Side-chain replacements in a nanobody against the ribonuclease P protein

The target is the protein component of bacterial ribonuclease P.

Target sequence: MLAKYYKLNIAEFIKKRPSFVKKGPFFAVKIAANGLSYSRFGVVVGKKVNKRATERNKIKRIFYEAIRVRNLQNIAGNDVLIIVYPEINQFAREEVIKAVKGYEFV

Starting nanobody sequence: QVQLQESGGGLVQPGGSLRLSCAASGFTFSDYAMSWVRQAPGEGREWVSDISGDGRFTYYADSVKGRFTIARDNVKNTLYLLMDSLKSDDTAVYYCARMVYNEDDDLLHYYWGQGTQVTVSS

Predicted starting complex, target first:
């Protein structure tokens, strides 16, 4: 689980921060410079991905665990929002985990 | 009530130029970062460009960098996309967009206009 101060303030980020957008196989990544010695991460999963909040939270945990295990939060300078698309449903869970663990978010 | 209305699309030859406009109402326009997004027939939506609330910072997708310019007029509450050197691959419906994150439901909400069609063909 990612510690609270590495969690992005998603509402403020979306409202105020223009950002670069990168595409993954079933998600988009919005990235902006933050000027800190570390990075912050947020993950949003829309209802079109799964109408059940518990299932959406399981998907979020896949991303947050990959970030934590890879220690990406300690790389300086980035605020990062991950937006998960319904295309995730076209992949087996193991394929999802592998893609997320290998993606260059920062 | 948030309203976004795109205009300025049309038919243009390759190499041509267009200026898209988006009239915004129902919110404090200058407080929000804004986006252009496009959707070609049979495809998903593709992010094109972002601009900060005060207009000082802009970002572009690699596919449009150097050809498109995003701008805003906070007095007229209008967002613009100036498109130069248009190619057939730019044919799409173009939407201006505002995103809002709702902390209560943990969901990202999009406000879109009706879109304006850009067609690049000879």
């Amino acid at each position: 689980m990612l510690a609270k101060y590495y969690k992005l303030n998603i509402a403020e980020f979306i409202k105020k921060r223009p950002s670069f957008v990168k595409k993954g196989p079933f998600f988009a990544v919005k990235i902006a410079a933050n000027g800190l010695s570390y990075s912050r991460f947020g993950v949003v999963v829309g209802k079109k991905v799964n109408k059940r909040a518990t299932e959406r939270n399981k998907i979020k945990r896949i991303f947050y665990e990959a970030i934590r295990v890879r220690n990406l939060q300690n790389i300086a300078g980035n605020d990062v929002l991950i937006i998960v698309y319904p295309e995730i449903n076209q992949f087996a869970r193991e394929e999802v985990i592998k893609a997320v663990k290998g993606y260059e978010f920062v | 009530q948030v309203q976004l209305q795109e205009s300025g699309g049309g038919l243009v030859q390759p190499g041509g130029s267009l200026r898209l406009s988006c009239a915004a109402s129902g919110f404090t326009f200058s407080d929000y970062a804004m986006s252009w997004v496009r959707q070609a027939p049979g495809e998903g939506r593709e992010w094109v460009s972002d601009i900060s609330g005060d207009g000082r910072f802009t970002y572009y997708a690699d596919s449009v960098k150097g050809r498109f310019t995003i701008a805003r007029d906070n007095v007229k509450n209008t967002l613009y996309l100036l498109m130069d050197s248009l190619k057939s691959d730019d044919t799409a419906v173009y939407y201006c967009a505002r995103m809002v994150y709702n902390e209560d439901d943990d969901l990202l909400h999009y406000y879109w206009g009706q879109g304006t069609q850009v067609t690049v063909s000879s």

Every structure and verdict here reflects a computed picture of the interface, not a measurement at the bench.

The first candidate is L107D, in the binder's CDR3, where leucine lies against target G46 and K47. The predicted verdict is beneficial, and this becomes the running best. D107 keeps the G46 contact, and binder D105 gains a salt bridge to K47. Extra negative charge probably suits this lysine-rich stretch of the target.

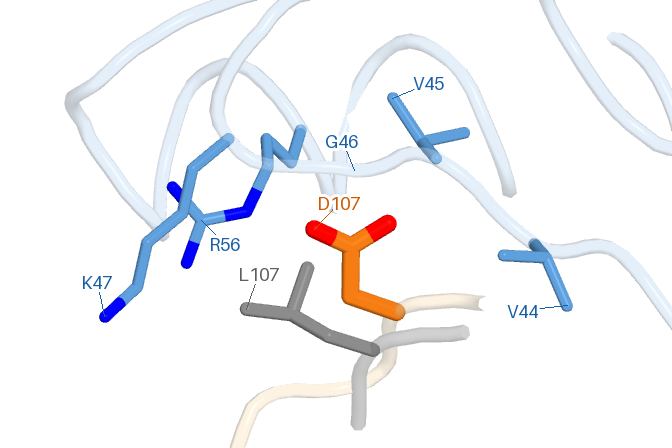
L107D with the old side chain in gray, the new one in orange, and target V44, V45, G46, K47 and R56 in blue. Throughout, dashed lines are the polar contacts of just the one model drawn; a bond that most other predictions lack is treated as absent in the text.

Y59D replaces a CDR2 tyrosine that touches target P18, S19, F20 and A32 and hydrogen bonds to the backbone of target A33. Incorporating it is expected to reduce affinity, so Y59 stays. Aspartate only grazes target S19, F20 and V21, while binder A33 loses its contact with K16 and framework W47 loses F20 and V21. The ring seems to support its neighbours' contacts as well as its own.

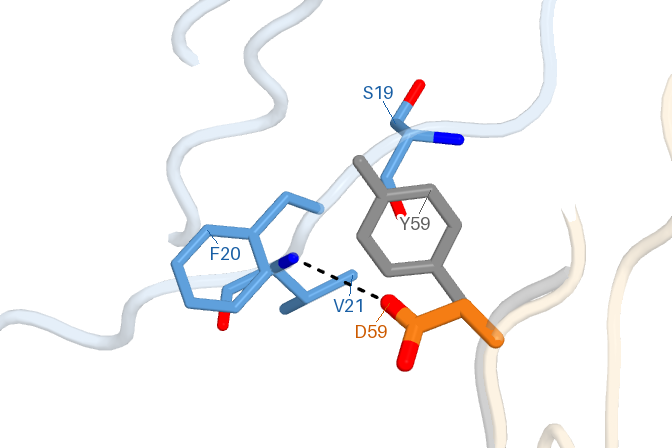
Y59D near target S19, F20 and V21, with the old binder laid onto the new pose.

L108V shortens a CDR3 side chain that sits on the target's hydrophobic I14, V44 and I83. Its modelled effect is to improve binding, and it joins L107D in the running best. Valine keeps V44 and I83 but does not reach I14 in this structure. The contacts alone do not explain the gain, though a compact side chain may fit more easily.

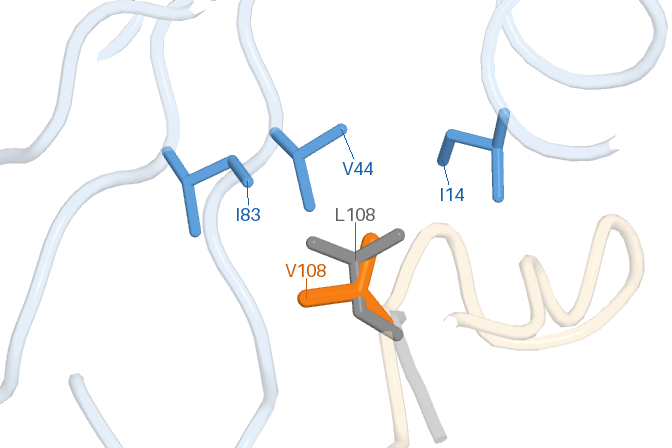
L108V beside target I14, V44 and I83.

V100L lengthens a CDR3 residue that only brushes target I14. The prediction is parity in affinity, and V100 is kept. Leucine makes the same glancing contact, which suggests that neither side chain contributes much to the interface.

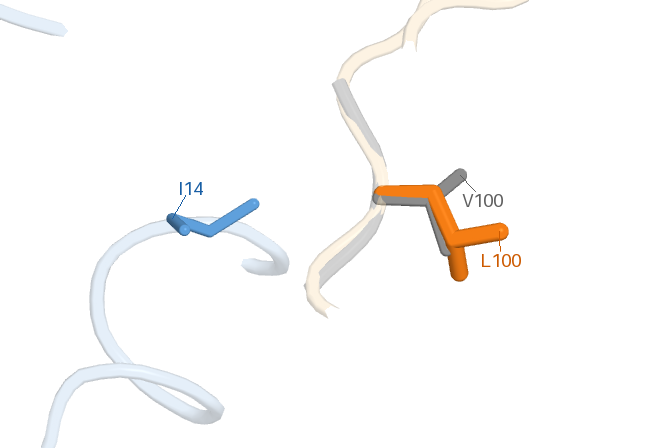
V100L beside target I14.

Y32Q changes a CDR1 tyrosine that rests on target K15. It yields a binder predicted to grip less firmly than the running best, and is dropped. Glutamine hardly reaches K15, and a broad ring is probably a better surface for the lysine's long carbon chain.

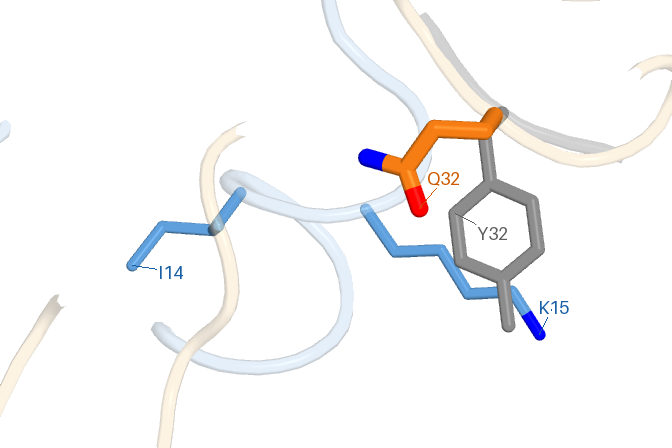
Y32Q beside target K15.

A33L enlarges the binder's CDR1 alanine, which shares a backbone hydrogen bond with target K15 and touches K16 and P18. The computed verdict is detrimental, so alanine remains. Leucine keeps all of these and adds target R17. More contact need not mean a better fit, and the extra bulk may crowd the target's loop.

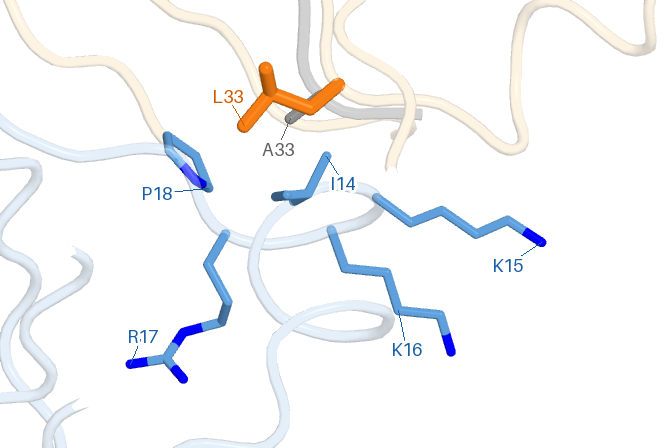
A33L against target I14 through P18.

Y101W swaps aromatics in CDR3, where tyrosine covers target I10, A11, I14 and V44. Incorporating it is predicted to leave affinity about the same, and it is not carried forward. Tryptophan covers the same residues. Elsewhere, binder D105 now leans on target K47, and binder D106 touches V44 and hydrogen bonds to the V45 backbone, while binder E103 and D107 lose target A11 and G46 respectively. These gains and losses may roughly cancel.

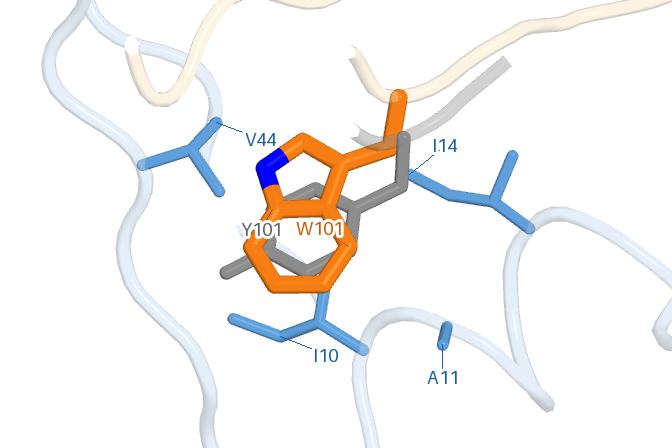
Y101W over target I10, A11, I14 and V44.

A33Y puts a ring on the CDR1 position that meets target K15, K16 and P18. Relative to the running best, it reduces modelled binding and is set aside. Tyrosine keeps the backbone bond, spreads across target I14 through P18 and hydrogen bonds to K30. Since leucine also adds contacts yet fares worse, a small residue probably lets the two backbones meet most comfortably.

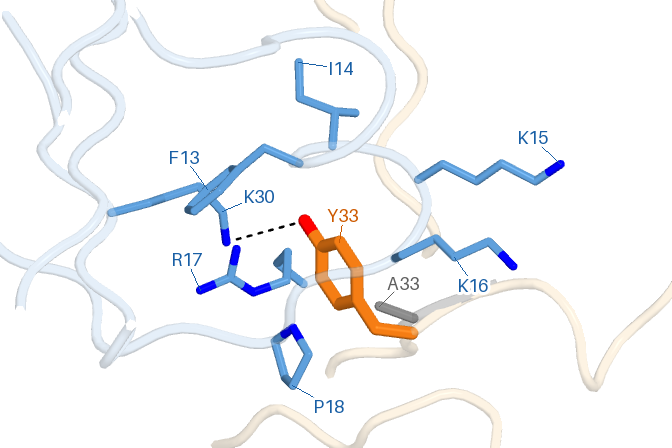
A33Y with target F13 through P18 and K30.

M99V alters a CDR3 methionine that reaches target I14, K30 and I83. The result is a predicted loss of affinity, so M99 stays. Valine retains only I14, and the salt bridge from binder D105 to target K47 also disappears. A short, branched side chain apparently cannot span what flexible methionine does.

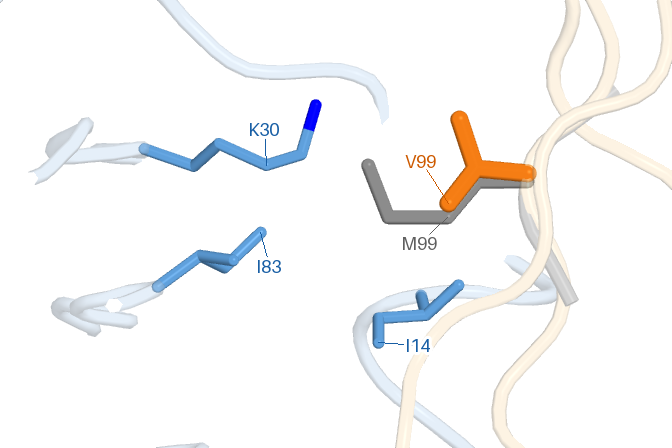
M99V with target I14, K30 and I83.

D106L replaces a CDR3 aspartate that forms a salt bridge with target K60. This yields a binder expected to grip more firmly, so the running best now carries L107D, L108V and D106L. Leucine lies against target K47, and binder D104 and D105 gain backbone hydrogen bonds with that lysine. The K60 and K47 salt bridges go, as do the contacts of binder M99 with I83 and binder E103 with A11. The loop seems to settle along K47 in a way that outweighs these losses.

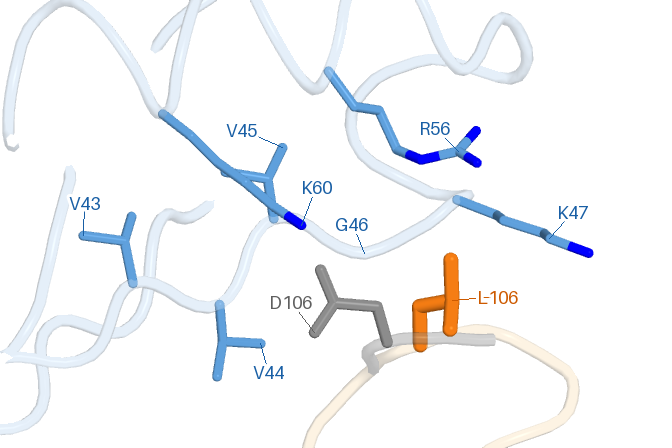
D106L with target V43 through K47, R56 and K60.

D50Q changes a CDR2 aspartate that touches target P18, hydrogen bonds to the S19 backbone and pairs with the charge of K30. The predicted verdict is strongly detrimental, and D50 is retained. The candidate cannot be placed reliably on the target, so there are no new contacts to read. Neutral glutamine cannot form the salt bridge, which is a likely cause.

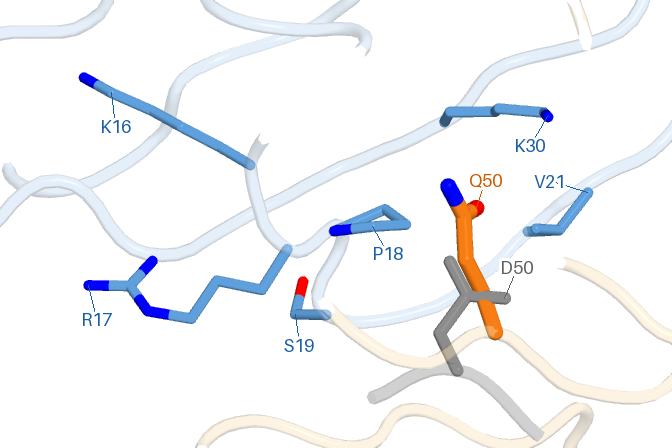
D50Q near target K16 through S19, V21 and K30.

Y101W is next tried with L106 present, the tyrosine still lying over target I10, A11, I14 and V44. Incorporating it is now expected to reduce affinity sharply, and it is rejected. No dependable binding arrangement emerges. Only D106L separates this candidate from the earlier tryptophan one, so the rearranged loop may have less room for a larger ring. A replacement tolerated in one background can be costly in another.

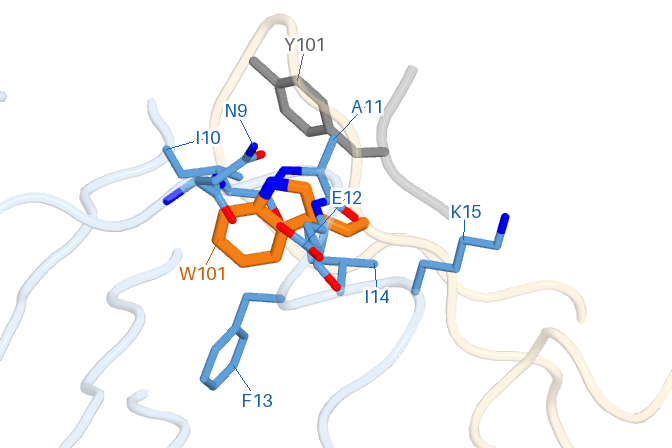
Y101W near target N9 through K15, with the variant laid onto the earlier design's pose.

Y101F removes just the hydroxyl from that same ring on target I10, A11, I14 and V44. What it does to predicted binding is reduce it greatly, so tyrosine stays. Phenylalanine touches the same residues, and the contacts do not explain the drop. The hydroxyl appears to matter, although no partner for it is evident on the target.

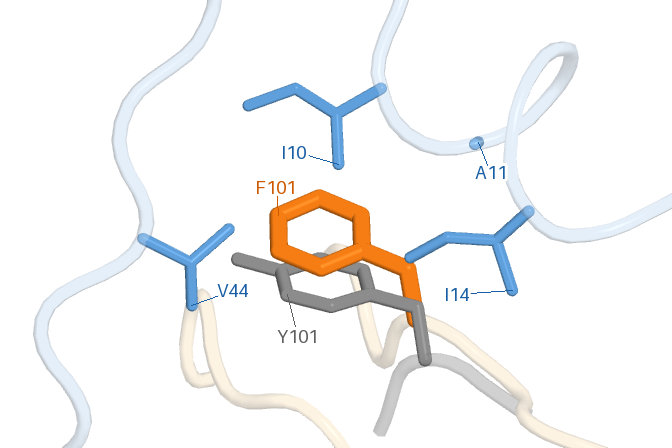
Y101F over target I10, A11, I14 and V44.

Y59W enlarges the CDR2 ring that lies along target P18, S19 and F20 and bonds to the backbone of target A33. The prediction is a large loss of affinity, and the running best stands. Tryptophan preserves the packing but lacks the hydrogen bond. Taken with Y59D, this suggests that the site needs both a ring and a well-placed hydroxyl.

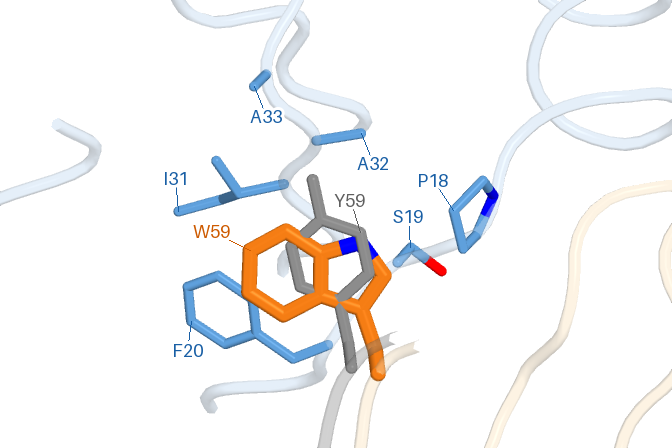
Y59W with target P18 through F20 and I31 through A33.

S52Y replaces a small CDR2 serine in contact with target P18. It yields a binder modelled to grip far less firmly, and is discarded. Its position on the target is too uncertain to interpret, but a tyrosine may simply not fit so close to the proline.

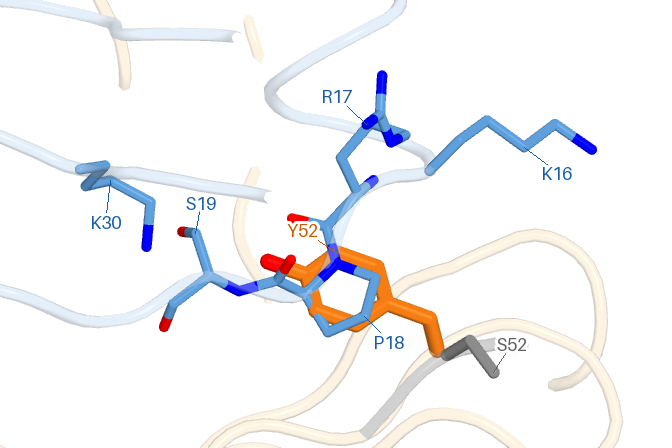
S52Y near target K16 through S19 and K30, with the variant laid onto the earlier design's pose.

D107L restores the starting leucine in CDR3, where aspartate touches target G46. The computed verdict is severely detrimental, so D107 stays. No trustworthy complex is obtained. The direction agrees with the first candidate and supports the idea that this basic part of the target prefers an acid at binder position 107.

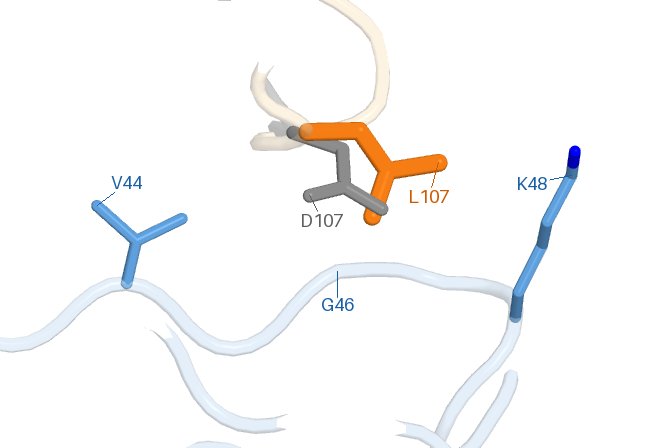
D107L near target V44, G46 and K48.

V108Y puts an aromatic in place of the CDR3 valine, which in the running best nestles against target I14, V44 and I83. Incorporating it is predicted to cut affinity steeply, and valine is kept. The candidate finds no well-defined placement, plausibly because the ring is too large for this hydrophobic patch.

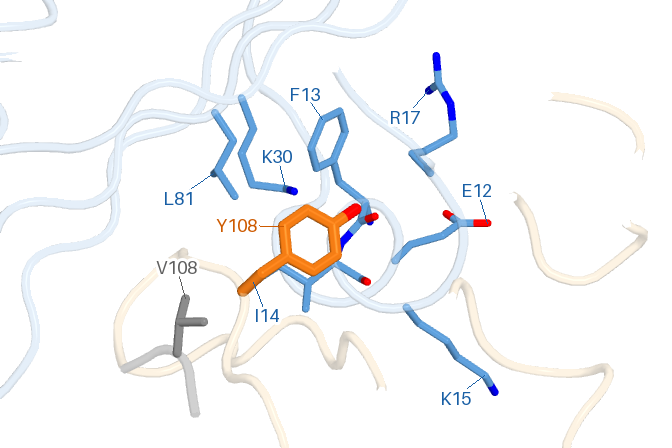
V108Y near target E12 through K15, R17, K30 and L81, with the variant laid onto the earlier design's pose.

V108L returns the starting leucine to that same spot on target I14, V44 and I83. Its effect on modelled binding is a large reduction, and it is not adopted. Leucine touches the same residues and binder E103 regains target A11, but binder D104, D105 and L106 all lose their hold on K47. Even one extra carbon seems enough to shift the neighbouring loop.

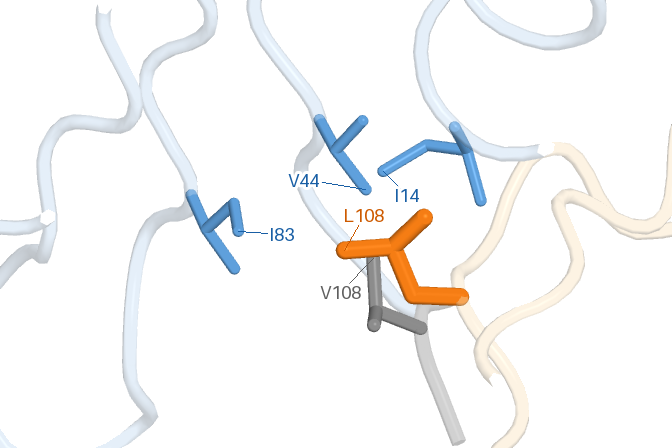
V108L beside target I14, V44 and I83.

D50L substitutes a similarly shaped hydrophobic residue for the CDR2 aspartate that engages target P18, S19 and K30. The outcome is a heavy loss of predicted affinity, so D50 remains. No reliable bound structure results. Leucine's side chain can make neither the hydrogen bond nor the salt bridge, and together with D50Q this points to a need for the carboxylate.

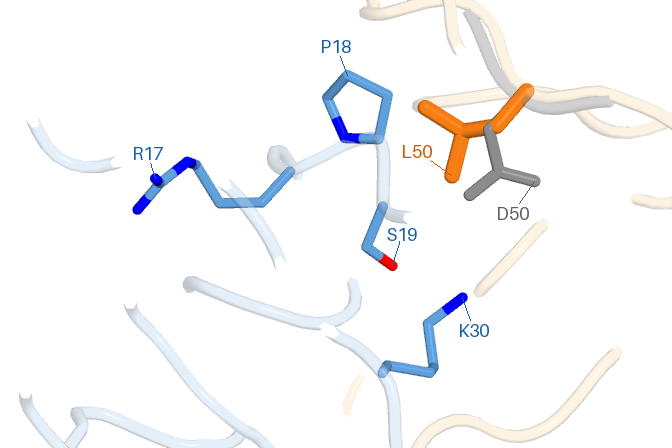
D50L near target R17, P18, S19 and K30, with the variant laid onto the earlier design's pose.

The best design overall carries D106L, D107 in place of leucine, and L108V. It is predicted to bind far better than the start, and its interface is modelled with confidence.

Final sequence: QVQLQESGGGLVQPGGSLRLSCAASGFTFSDYAMSWVRQAPGEGREWVSDISGDGRFTYYADSVKGRFTIARDNVKNTLYLLMDSLKSDDTAVYYCARMVYNEDDLDVHYYWGQGTQVTVSS

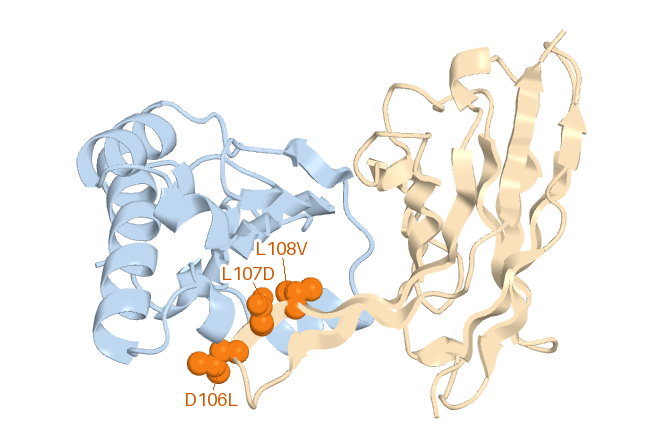
The whole final complex, with the target in pale blue, the binder in pale orange and the side chains that differ from the start as orange spheres.

The predictions favor a binder that holds two neighbouring parts of this target. Along target K15 through V21 and the adjacent strand, they favor a ring at binder position 32, small residues at 33 and 52, aspartate at 50 to pair with target K30, and tyrosine at 59 for both packing and a hydrogen bond. Framework W47 also contacts this region, though it is never varied.

Across target I10, A11, I14, V44 and I83, the predictions favor a long methionine at binder position 99, tyrosine specifically at 101 and a compact valine at 108. Beside target G46 and K47, they favor leucine at binder position 106 and aspartate at 107, with D104 and D105 making backbone hydrogen bonds to the lysine. They argue against adding bulk at 33, 52 or 108, removing the charge at 50 or 107, shortening 99, and treating other aromatics as equivalent to tyrosine at 59 or 101.